The starting design was a nanobody (VHH) that sat with all three CDRs against a largely helical patch of its target, 7,8-dihydroneopterin aldolase from Alteromonadaceae. All structures and binding effects described here were computed, and none was measured.

Target sequence: MQQIFIEGLSVPTLIGVYDWERTQQTILIMDLLIDADLTQAMTSDDVNHTIDYAAVAECVKEIGAATSFELLEALSKAIVDALCARFPVQKLVLKIEKPGILPDAQKVGIQITHEVRA

Starting nanobody: QGQLVESGGGLVQPGGSLRLSCADAGDSFSRDVNAWYRQAPGKERELVARIFVNGATNYADFVKGRFTISRDNAKSTLYLQMNSLKPEDTAMYYCARLPVKSPSLEYWGQGTRVTVSA

Folding the sequences together gives this model.
């Protein structure tokens, strides 16, 4: 079992419940940890045998661009569902950070852990 | 762009077999996820099986080894071999193509009907 990670991915999206949030995009920062069986790619050196992290990043950014959720929870579910439908993940950890929204905190956010198997 | 055309559905007795086919005229067949879904009357559409770009497969729990998804990239054709069919497998079966980089895009066929009845 191997892990692919993407850290600090900038994802513009319309997110939040306040009126000022509904009129402009916010740049969210996302971290992804993906557990998958990559043993075939490790020996074949064939991109068709791995999870293409550039394609994962493009998928996530496209979701952000195409959606206008109010809650980070709803956005996170949409991202998890799309990734699990398109990449052979066994476990996905998604962290979404929304910087600067709470006066006395640098950022707030959500972290979702999703396992495809129990 | 491509159109998905399912075939191979029909009436079959319990315990019988059917092979569903889905022809895809699109250029990106081998670079997308291919899947079979089904929808019984009064129920939501549900995943049956999917095959990822890297060849890994996913099956719904109710399949229990009875169905096998496969594809022929040279013919741009997706297959579902269904064995040991049960009355509860009666549904409209749809093939789908899910682009990995553009998750707002999903391509669906019109469906082929499978009826399992004595």
């Amino acid at each position: 079992m191997q892990q692919i990670f993407i850290e600090g991915l900038s994802v513009p999206t319309l997110i939040g419940v306040y009126d000022w949030e509904r009129t402009q995009q916010t740049i969210l920062i996302m971290d992804l940890l993906i557990d998958a069986d990559l043993t075939q790619a490790m020996t074949s050196d064939d991109v068709n045998h791995t999870i293409d992290y550039a394609a994962v990043a493009e998928c996530v950014k496209e979701i952000g661009a195409a959606t206008s959720f109010e809650l980070l929870e709803a956005l996170s579910k949409a991202i998890v569902d799309a990734l699990c439908a398109r990449f052979p993940v066994q476990k996905l950890v998604l962290k979404i950070e929304k910087p600067g929204i709470l006066p006395d905190a640098q950022k707030v956010g959500i972290q979702i852990t999703h396992e495809v198997r129990a | 762009q491509g159109q998905l055309v399912e075939s191979g559905g029909g009436l079959v007795q319990p315990g019988g077999s059917l092979r569903l086919s889905c022809a895809d005229a699109g250029d990106s067949f081998s670079r997308d996820v291919n899947a079979w879904y089904r929808q019984a009357p009064g129920k939501e559409r549900e995943l049956v099986a999917r095959i990822f770009v890297n060849g890994a497969t996913n099956y719904a729990d109710f399949v229990k080894g009875r169905f096998t998804i496969s594809r022929d990239n040279a013919k741009s054709t997706l297959y579902l071999q269904m064995n040991s069919l049960k009355p509860e497998d009666t549904a409209m079966y749809y093939c789908a193509r899910l682009p990995v980089k553009s998750p707002s895009l999903e391509y669906w066929g019109q469906g082929t009907r499978v009826t399992v009845s004595a």

Residues are numbered sequentially along each chain, without an antibody numbering scheme. In CDR3, K101 formed a salt bridge with target E58, P103 rested on target C59, E62 and I63, and S104 hydrogen-bonded to E62. Target R86 was met by the nanobody's V33, V100 and E106 and by the backbones of P99 and P103. In CDR2, R50 lay against target A85, F52 covered target R86, F87 and P88, and N54 touched target H49.

The first mutant carried K101->R in CDR3, and predicted affinity increased. Arginine kept the lysine's packing against target A55 and E58 and its salt bridge to E58, and added a bridge to target D52. Its longer, broader charged end probably let it span both carboxylates. This mutant became the incumbent, the design on which further mutations were made.

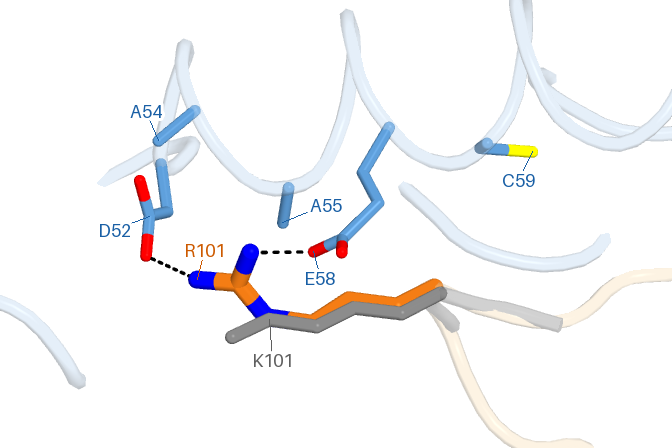
K101->R beside target D52, A55 and E58, with the old side chain in gray, the new one in orange and target residues in blue. In every panel, a dashed line is a polar contact in that particular model; the text goes by what most predictions agree on, which may be fewer bonds.

V33->W, in CDR1, decreased predicted affinity sharply. Valine had touched only target R86, whereas tryptophan hydrogen-bonded to that residue's backbone and spread onto F87 and P88. Meanwhile, the nanobody's R101 lost its packing against target A55 and E58, which suggests that making room for the indole disturbed the seating of CDR3.

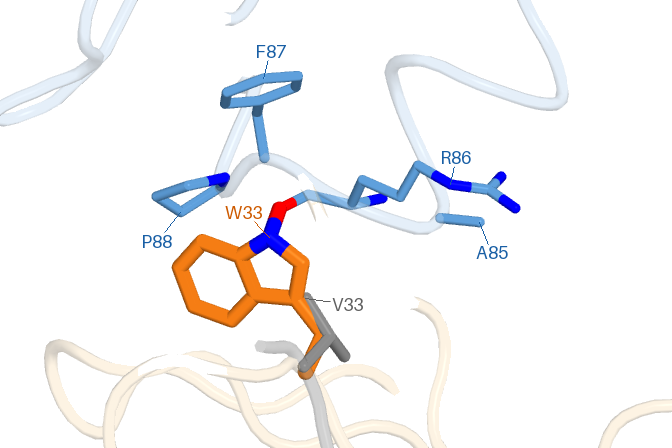
V33->W with target A85, R86, F87 and P88.

With V100->L in CDR3, predicted affinity increased, and the mutation was kept. Leucine lay against target R86 and F87 just as valine had, while the nanobody's P103 gave up its packing on R86. The longer aliphatic side chain may have filled the space better, though it gained no new partner.

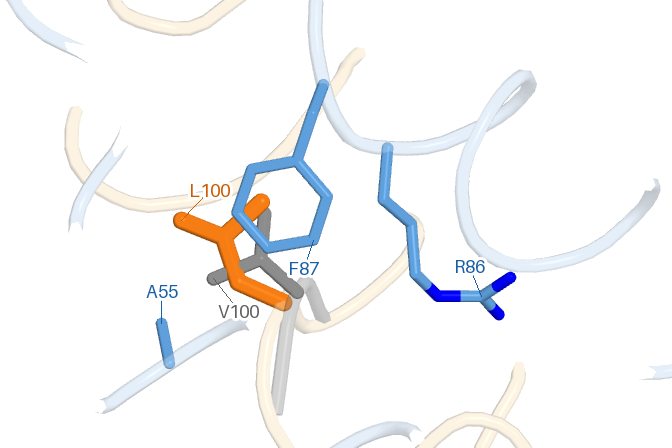
V100->L with target A55, R86 and F87.

The reversion R101->K brought a decrease in predicted affinity. Lysine still reached target A55 and E58, but the bridge to D52 disappeared, as did a contact between the nanobody's V53 and target N48. This supported the idea that engaging both acidic residues was worth more than a positive charge alone.

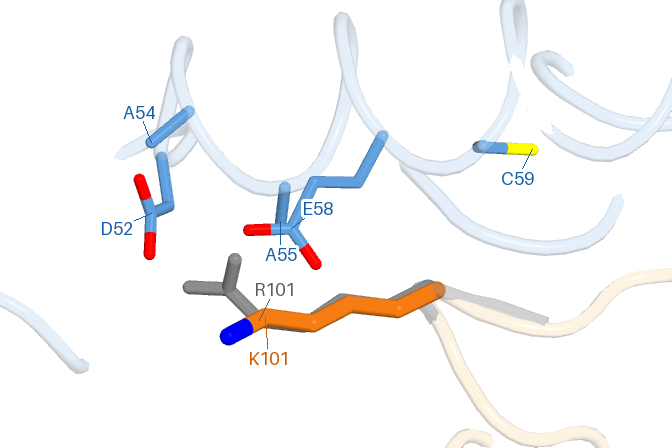
R101->K with target D52, A55 and E58.

In CDR2, F52->W decreased predicted affinity. Tryptophan retained the contacts with target R86, F87 and P88 and added a hydrogen bond to the backbone of A85, but the nanobody's N54 came away from target H49. The larger ring may have displaced its own loop enough to outweigh the new bond.

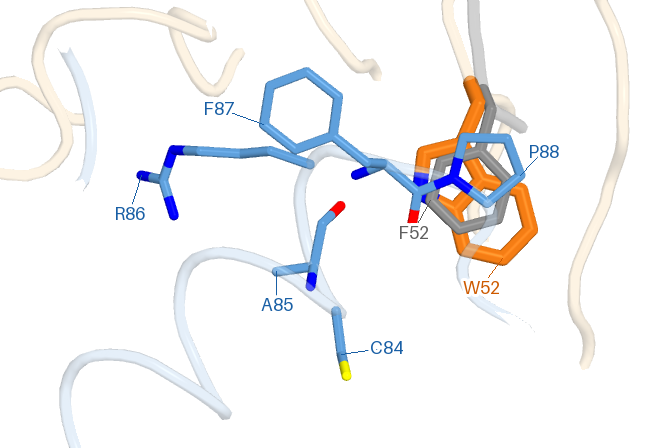
F52->W against the target stretch from C84 to P88.

R101->I produced a large decrease in predicted affinity, and the mutant could not be placed reliably on the target. Short, branched and uncharged, isoleucine had no means of replacing the salt bridges to target D52 and E58, whose loss was the likely cause.

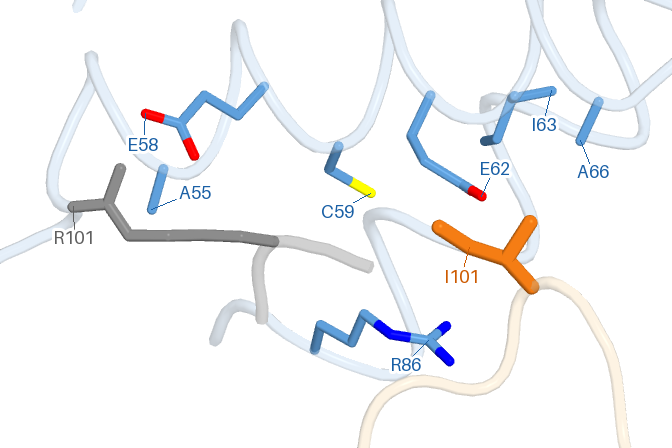
R101->I laid onto the earlier design's pose, with target A55, E58, C59 and E62.

The CDR3 double mutant R101->F/L105->F showed a steep decrease in predicted affinity. F101 touched target A55 but made no salt bridges, and the nanobody's P103 lost contact with target I63. Position 105 only grazed target R86 with either side chain. The other mutants at 101 made the missing charge the natural suspect, although a cost from F105 could not be excluded.

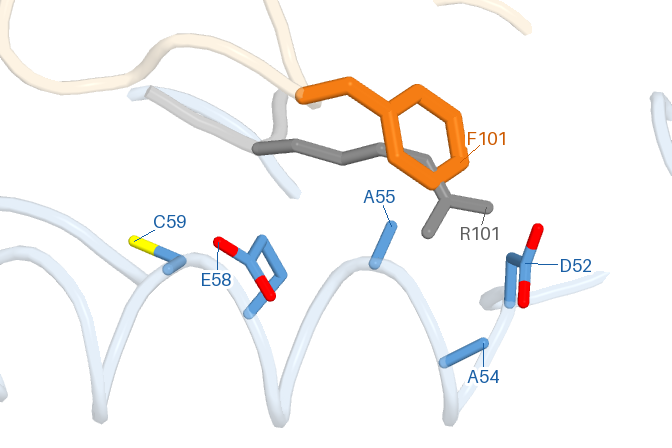
R101->F with target D52, A55 and E58.

For V33->T/S102->R, in CDR1 and CDR3, predicted affinity increased, and both mutations entered the incumbent. Threonine kept valine's contact with target R86 and added a hydrogen bond to its backbone, while the nanobody's R50 gained one to the backbone of target A85. Position 102 merely brushed target E62 before and after. Threonine plausibly supplied the bond that tryptophan had made without the bulk, but neither mutation was tested alone, so the gain belongs to the pair.

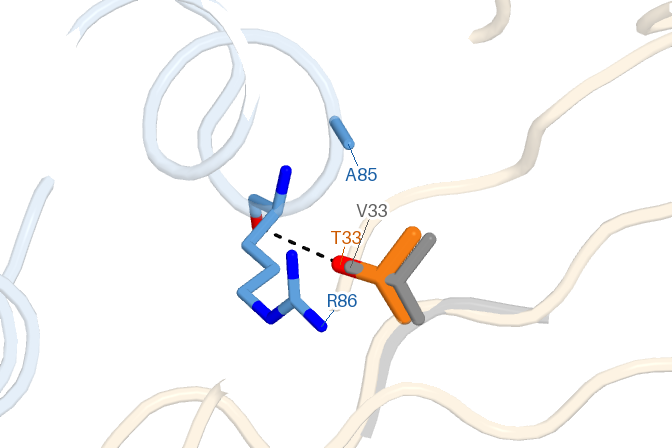
V33->T with target A85 and R86.

Combining F52->H/N54->Y in CDR2 decreased predicted affinity greatly. Histidine held on to target F87 and P88 but no longer reached R86. Tyrosine extended from target H49 onto N48 and P88, while the nanobody's V53 lost N48. Either a smaller, more polar ring at 52 or crowding at 54 could have been responsible.

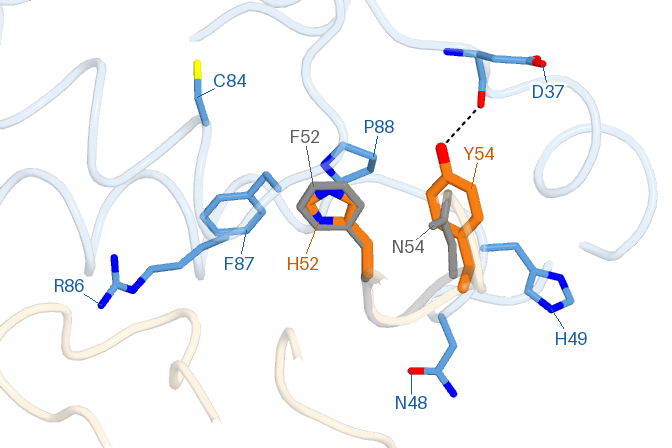
F52->H/N54->Y with target N48, H49, R86, F87 and P88.

S104->I, in CDR3, left predicted affinity essentially unchanged. Serine's hydrogen bonds to target E62 gave way to packing against E62 and A66. The exchange of polar for nonpolar contact appeared roughly even, and the incumbent kept its serine.

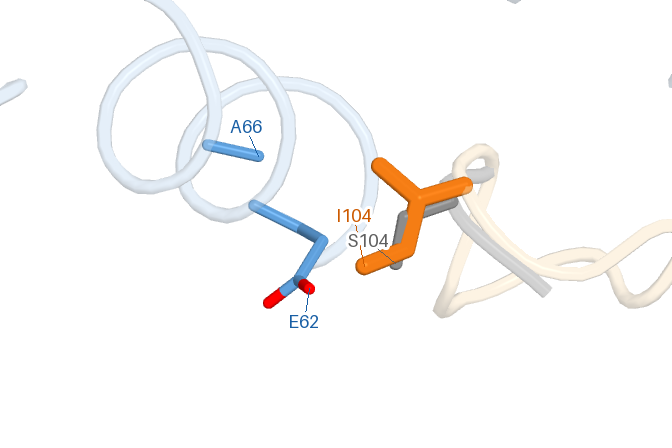
S104->I with target E62 and A66.

Next door, P103->H caused a large decrease in predicted affinity. Proline had nestled against target C59, E62 and I63, with its backbone bonded to R86, and the mutant yielded no trustworthy binding arrangement. A polar imidazole may have been a poor match for this partly hydrophobic helical surface.

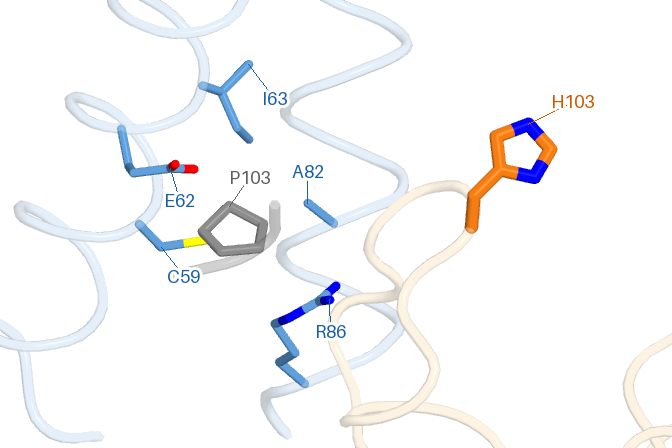
P103->H superimposed on the earlier design's pose, with target C59, E62, I63 and R86.

The CDR1 mutation R31->K made no appreciable difference to predicted affinity and was not retained. Neither side chain had a lasting contact with the target, so a swap that preserved the charge presumably had little to disturb.

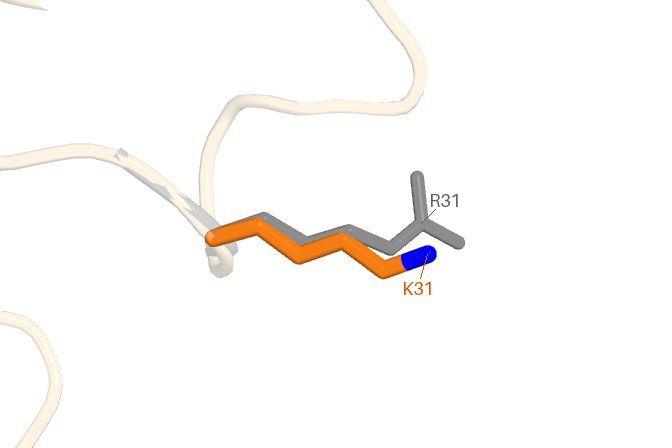
R31->K, with no target residue near enough to be drawn.

When R50->L/P99->L was introduced across CDR2 and CDR3, predicted affinity decreased steeply. The mutant had no dependable placement from which to read new contacts. In the incumbent, R50 had bonded to the backbone of target A85, and the backbone of P99 to target R86. Leucine lacks arginine's side-chain hydrogen-bond donors and proline's restraint on a loop, and either loss might have mattered.

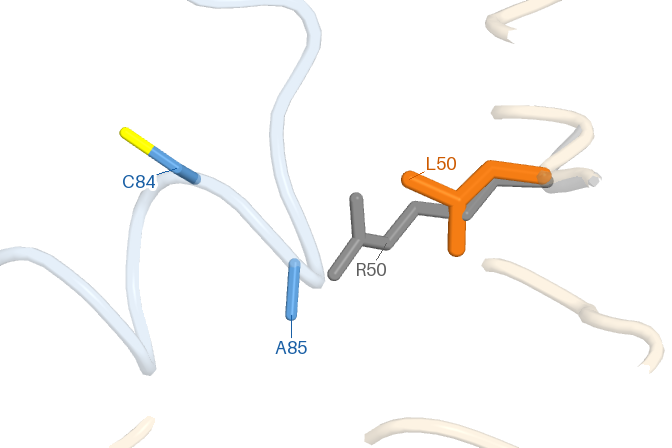
R50->L laid onto the earlier design's pose, with target C84 and A85.

N54->I/E106->Y also spanned CDR2 and CDR3, and it decreased predicted affinity heavily. Isoleucine kept target H49 and added T50 and P88, but tyrosine only skimmed target R86, where glutamate had made a salt bridge. The nanobody's L98 gained contact with target A85, while its R50 lost the hydrogen bond there and its V53 left target N48. The extra packing apparently could not repay these losses, though the two mutations were not separated.

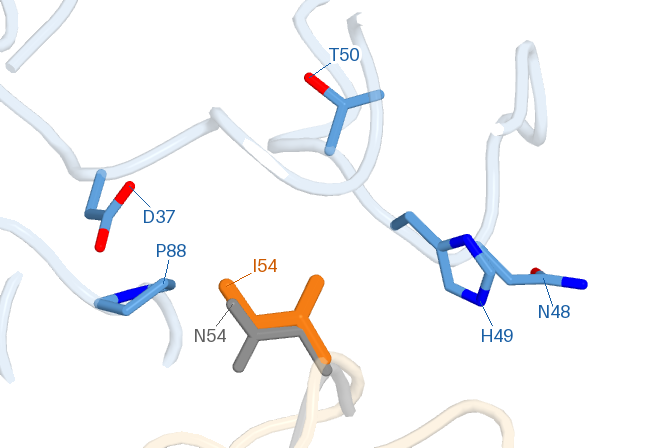
N54->I with target N48, H49, T50 and P88.

After F52->L, predicted affinity showed a large decrease. Leucine still touched target R86, F87 and P88, but its neighbours rearranged. The nanobody's T33 left target R86 and bonded to the backbone of A85, R50 lost its own bond to that backbone, and R102 settled against target E62. The flat phenyl ring may therefore have helped hold the surrounding hydrogen bonds in register.

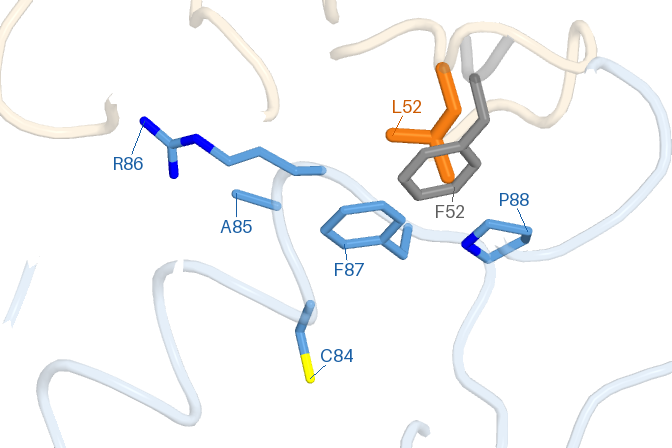
F52->L with target A85, R86, F87 and P88.

The single mutation R50->F decreased predicted affinity severely, leaving no convincing model of the complex. Phenylalanine could not donate arginine's hydrogen bond to the backbone of target A85. Taken with the earlier double mutant containing L50, this suggested that a hydrophobic side chain was unsuitable here.

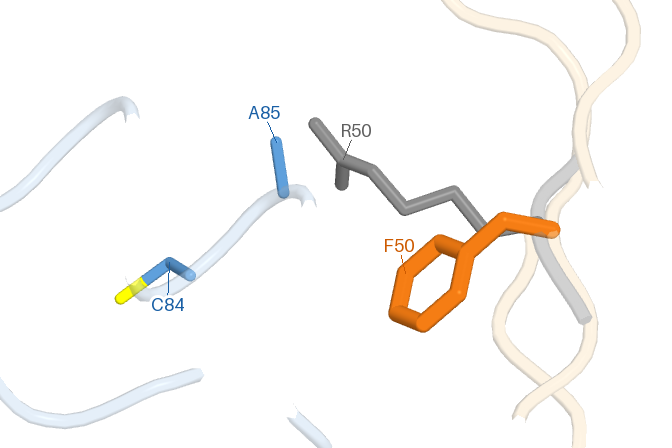
R50->F superimposed on the earlier design's pose, with target C84 and A85.

With P103->W, predicted affinity held about level, and proline stayed in the incumbent. Tryptophan preserved the contact with target I63 and the backbone bond to R86, and its backbone also bonded to E62. Its packing moved from target C59 and E62 to A66, T67 and A82. Proline was thus not essential, and the indole's broad nonpolar face may have compensated in a way that histidine could not.

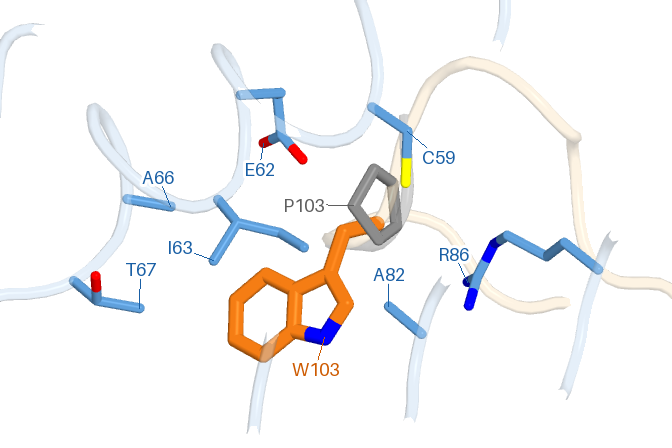
P103->W with target E62, I63, A66, T67, A82 and R86.

F52->A decreased predicted affinity. Alanine reached target P88 but not R86 or F87, and the nanobody's R50 lost its bond to the backbone of target A85. The lost coverage probably accounted for the decrease, but the contacts did not clearly explain why alanine cost less than leucine.

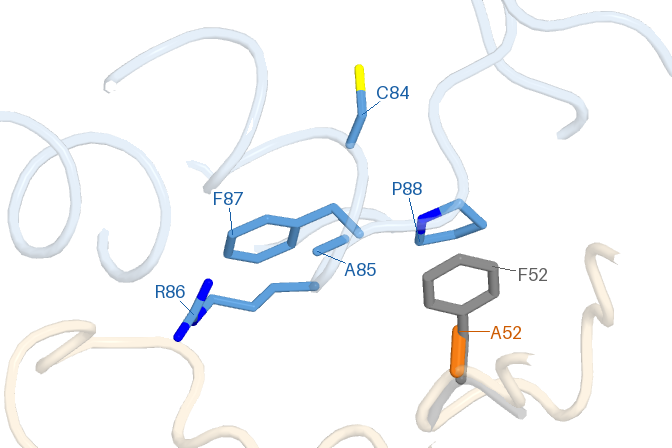
F52->A with target A85, R86, F87 and P88.

The best design overall carried V33->T/V100->L/K101->R/S102->R. Its predicted affinity was greatly increased over that of the starting nanobody, and its interface was modelled with confidence.

Final nanobody: QGQLVESGGGLVQPGGSLRLSCADAGDSFSRDTNAWYRQAPGKERELVARIFVNGATNYADFVKGRFTISRDNAKSTLYLQMNSLKPEDTAMYYCARLPLRRPSLEYWGQGTRVTVSA

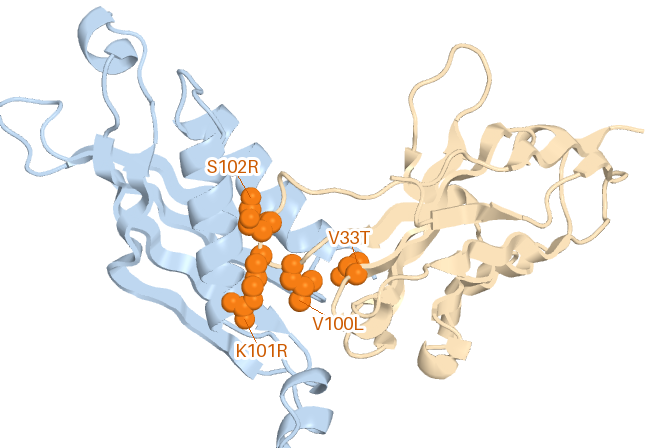
The whole final complex, with the target in pale blue, the nanobody in pale orange and the side chains that differ from the start as orange spheres.

The predictions favor a binder that closely surrounds the target's A85 to P88 stretch while reaching its acidic D52 and E58. For those acids, arginine at nanobody position 101 did best, lysine less well, and mutants with hydrophobic residues far worse. Over target R86 and F87, the preference is for leucine at 100 and phenylalanine at 52, where both larger and smaller replacements lowered predicted affinity. Around that packing, the favored design has R50 and a small polar T33 bonding to the target backbone, the backbones of P99 and P103 bonding to target R86, and E106 pairing with its charge. The evidence for T33, R102, P99 and E106 comes only from double mutants and is correspondingly less firm.

There is more freedom at nanobody position 103, which accepted proline or tryptophan, at 104, which accepted serine or isoleucine, and at 31, where lysine served as well as arginine. The predictions argue against histidine at 103, a bulky ring at 33, and hydrophobic replacements for R50 or R101. They also caution against adding local contact at the expense of interactions elsewhere, since several mutants touched more of the target at the mutated position and were still predicted to bind less well.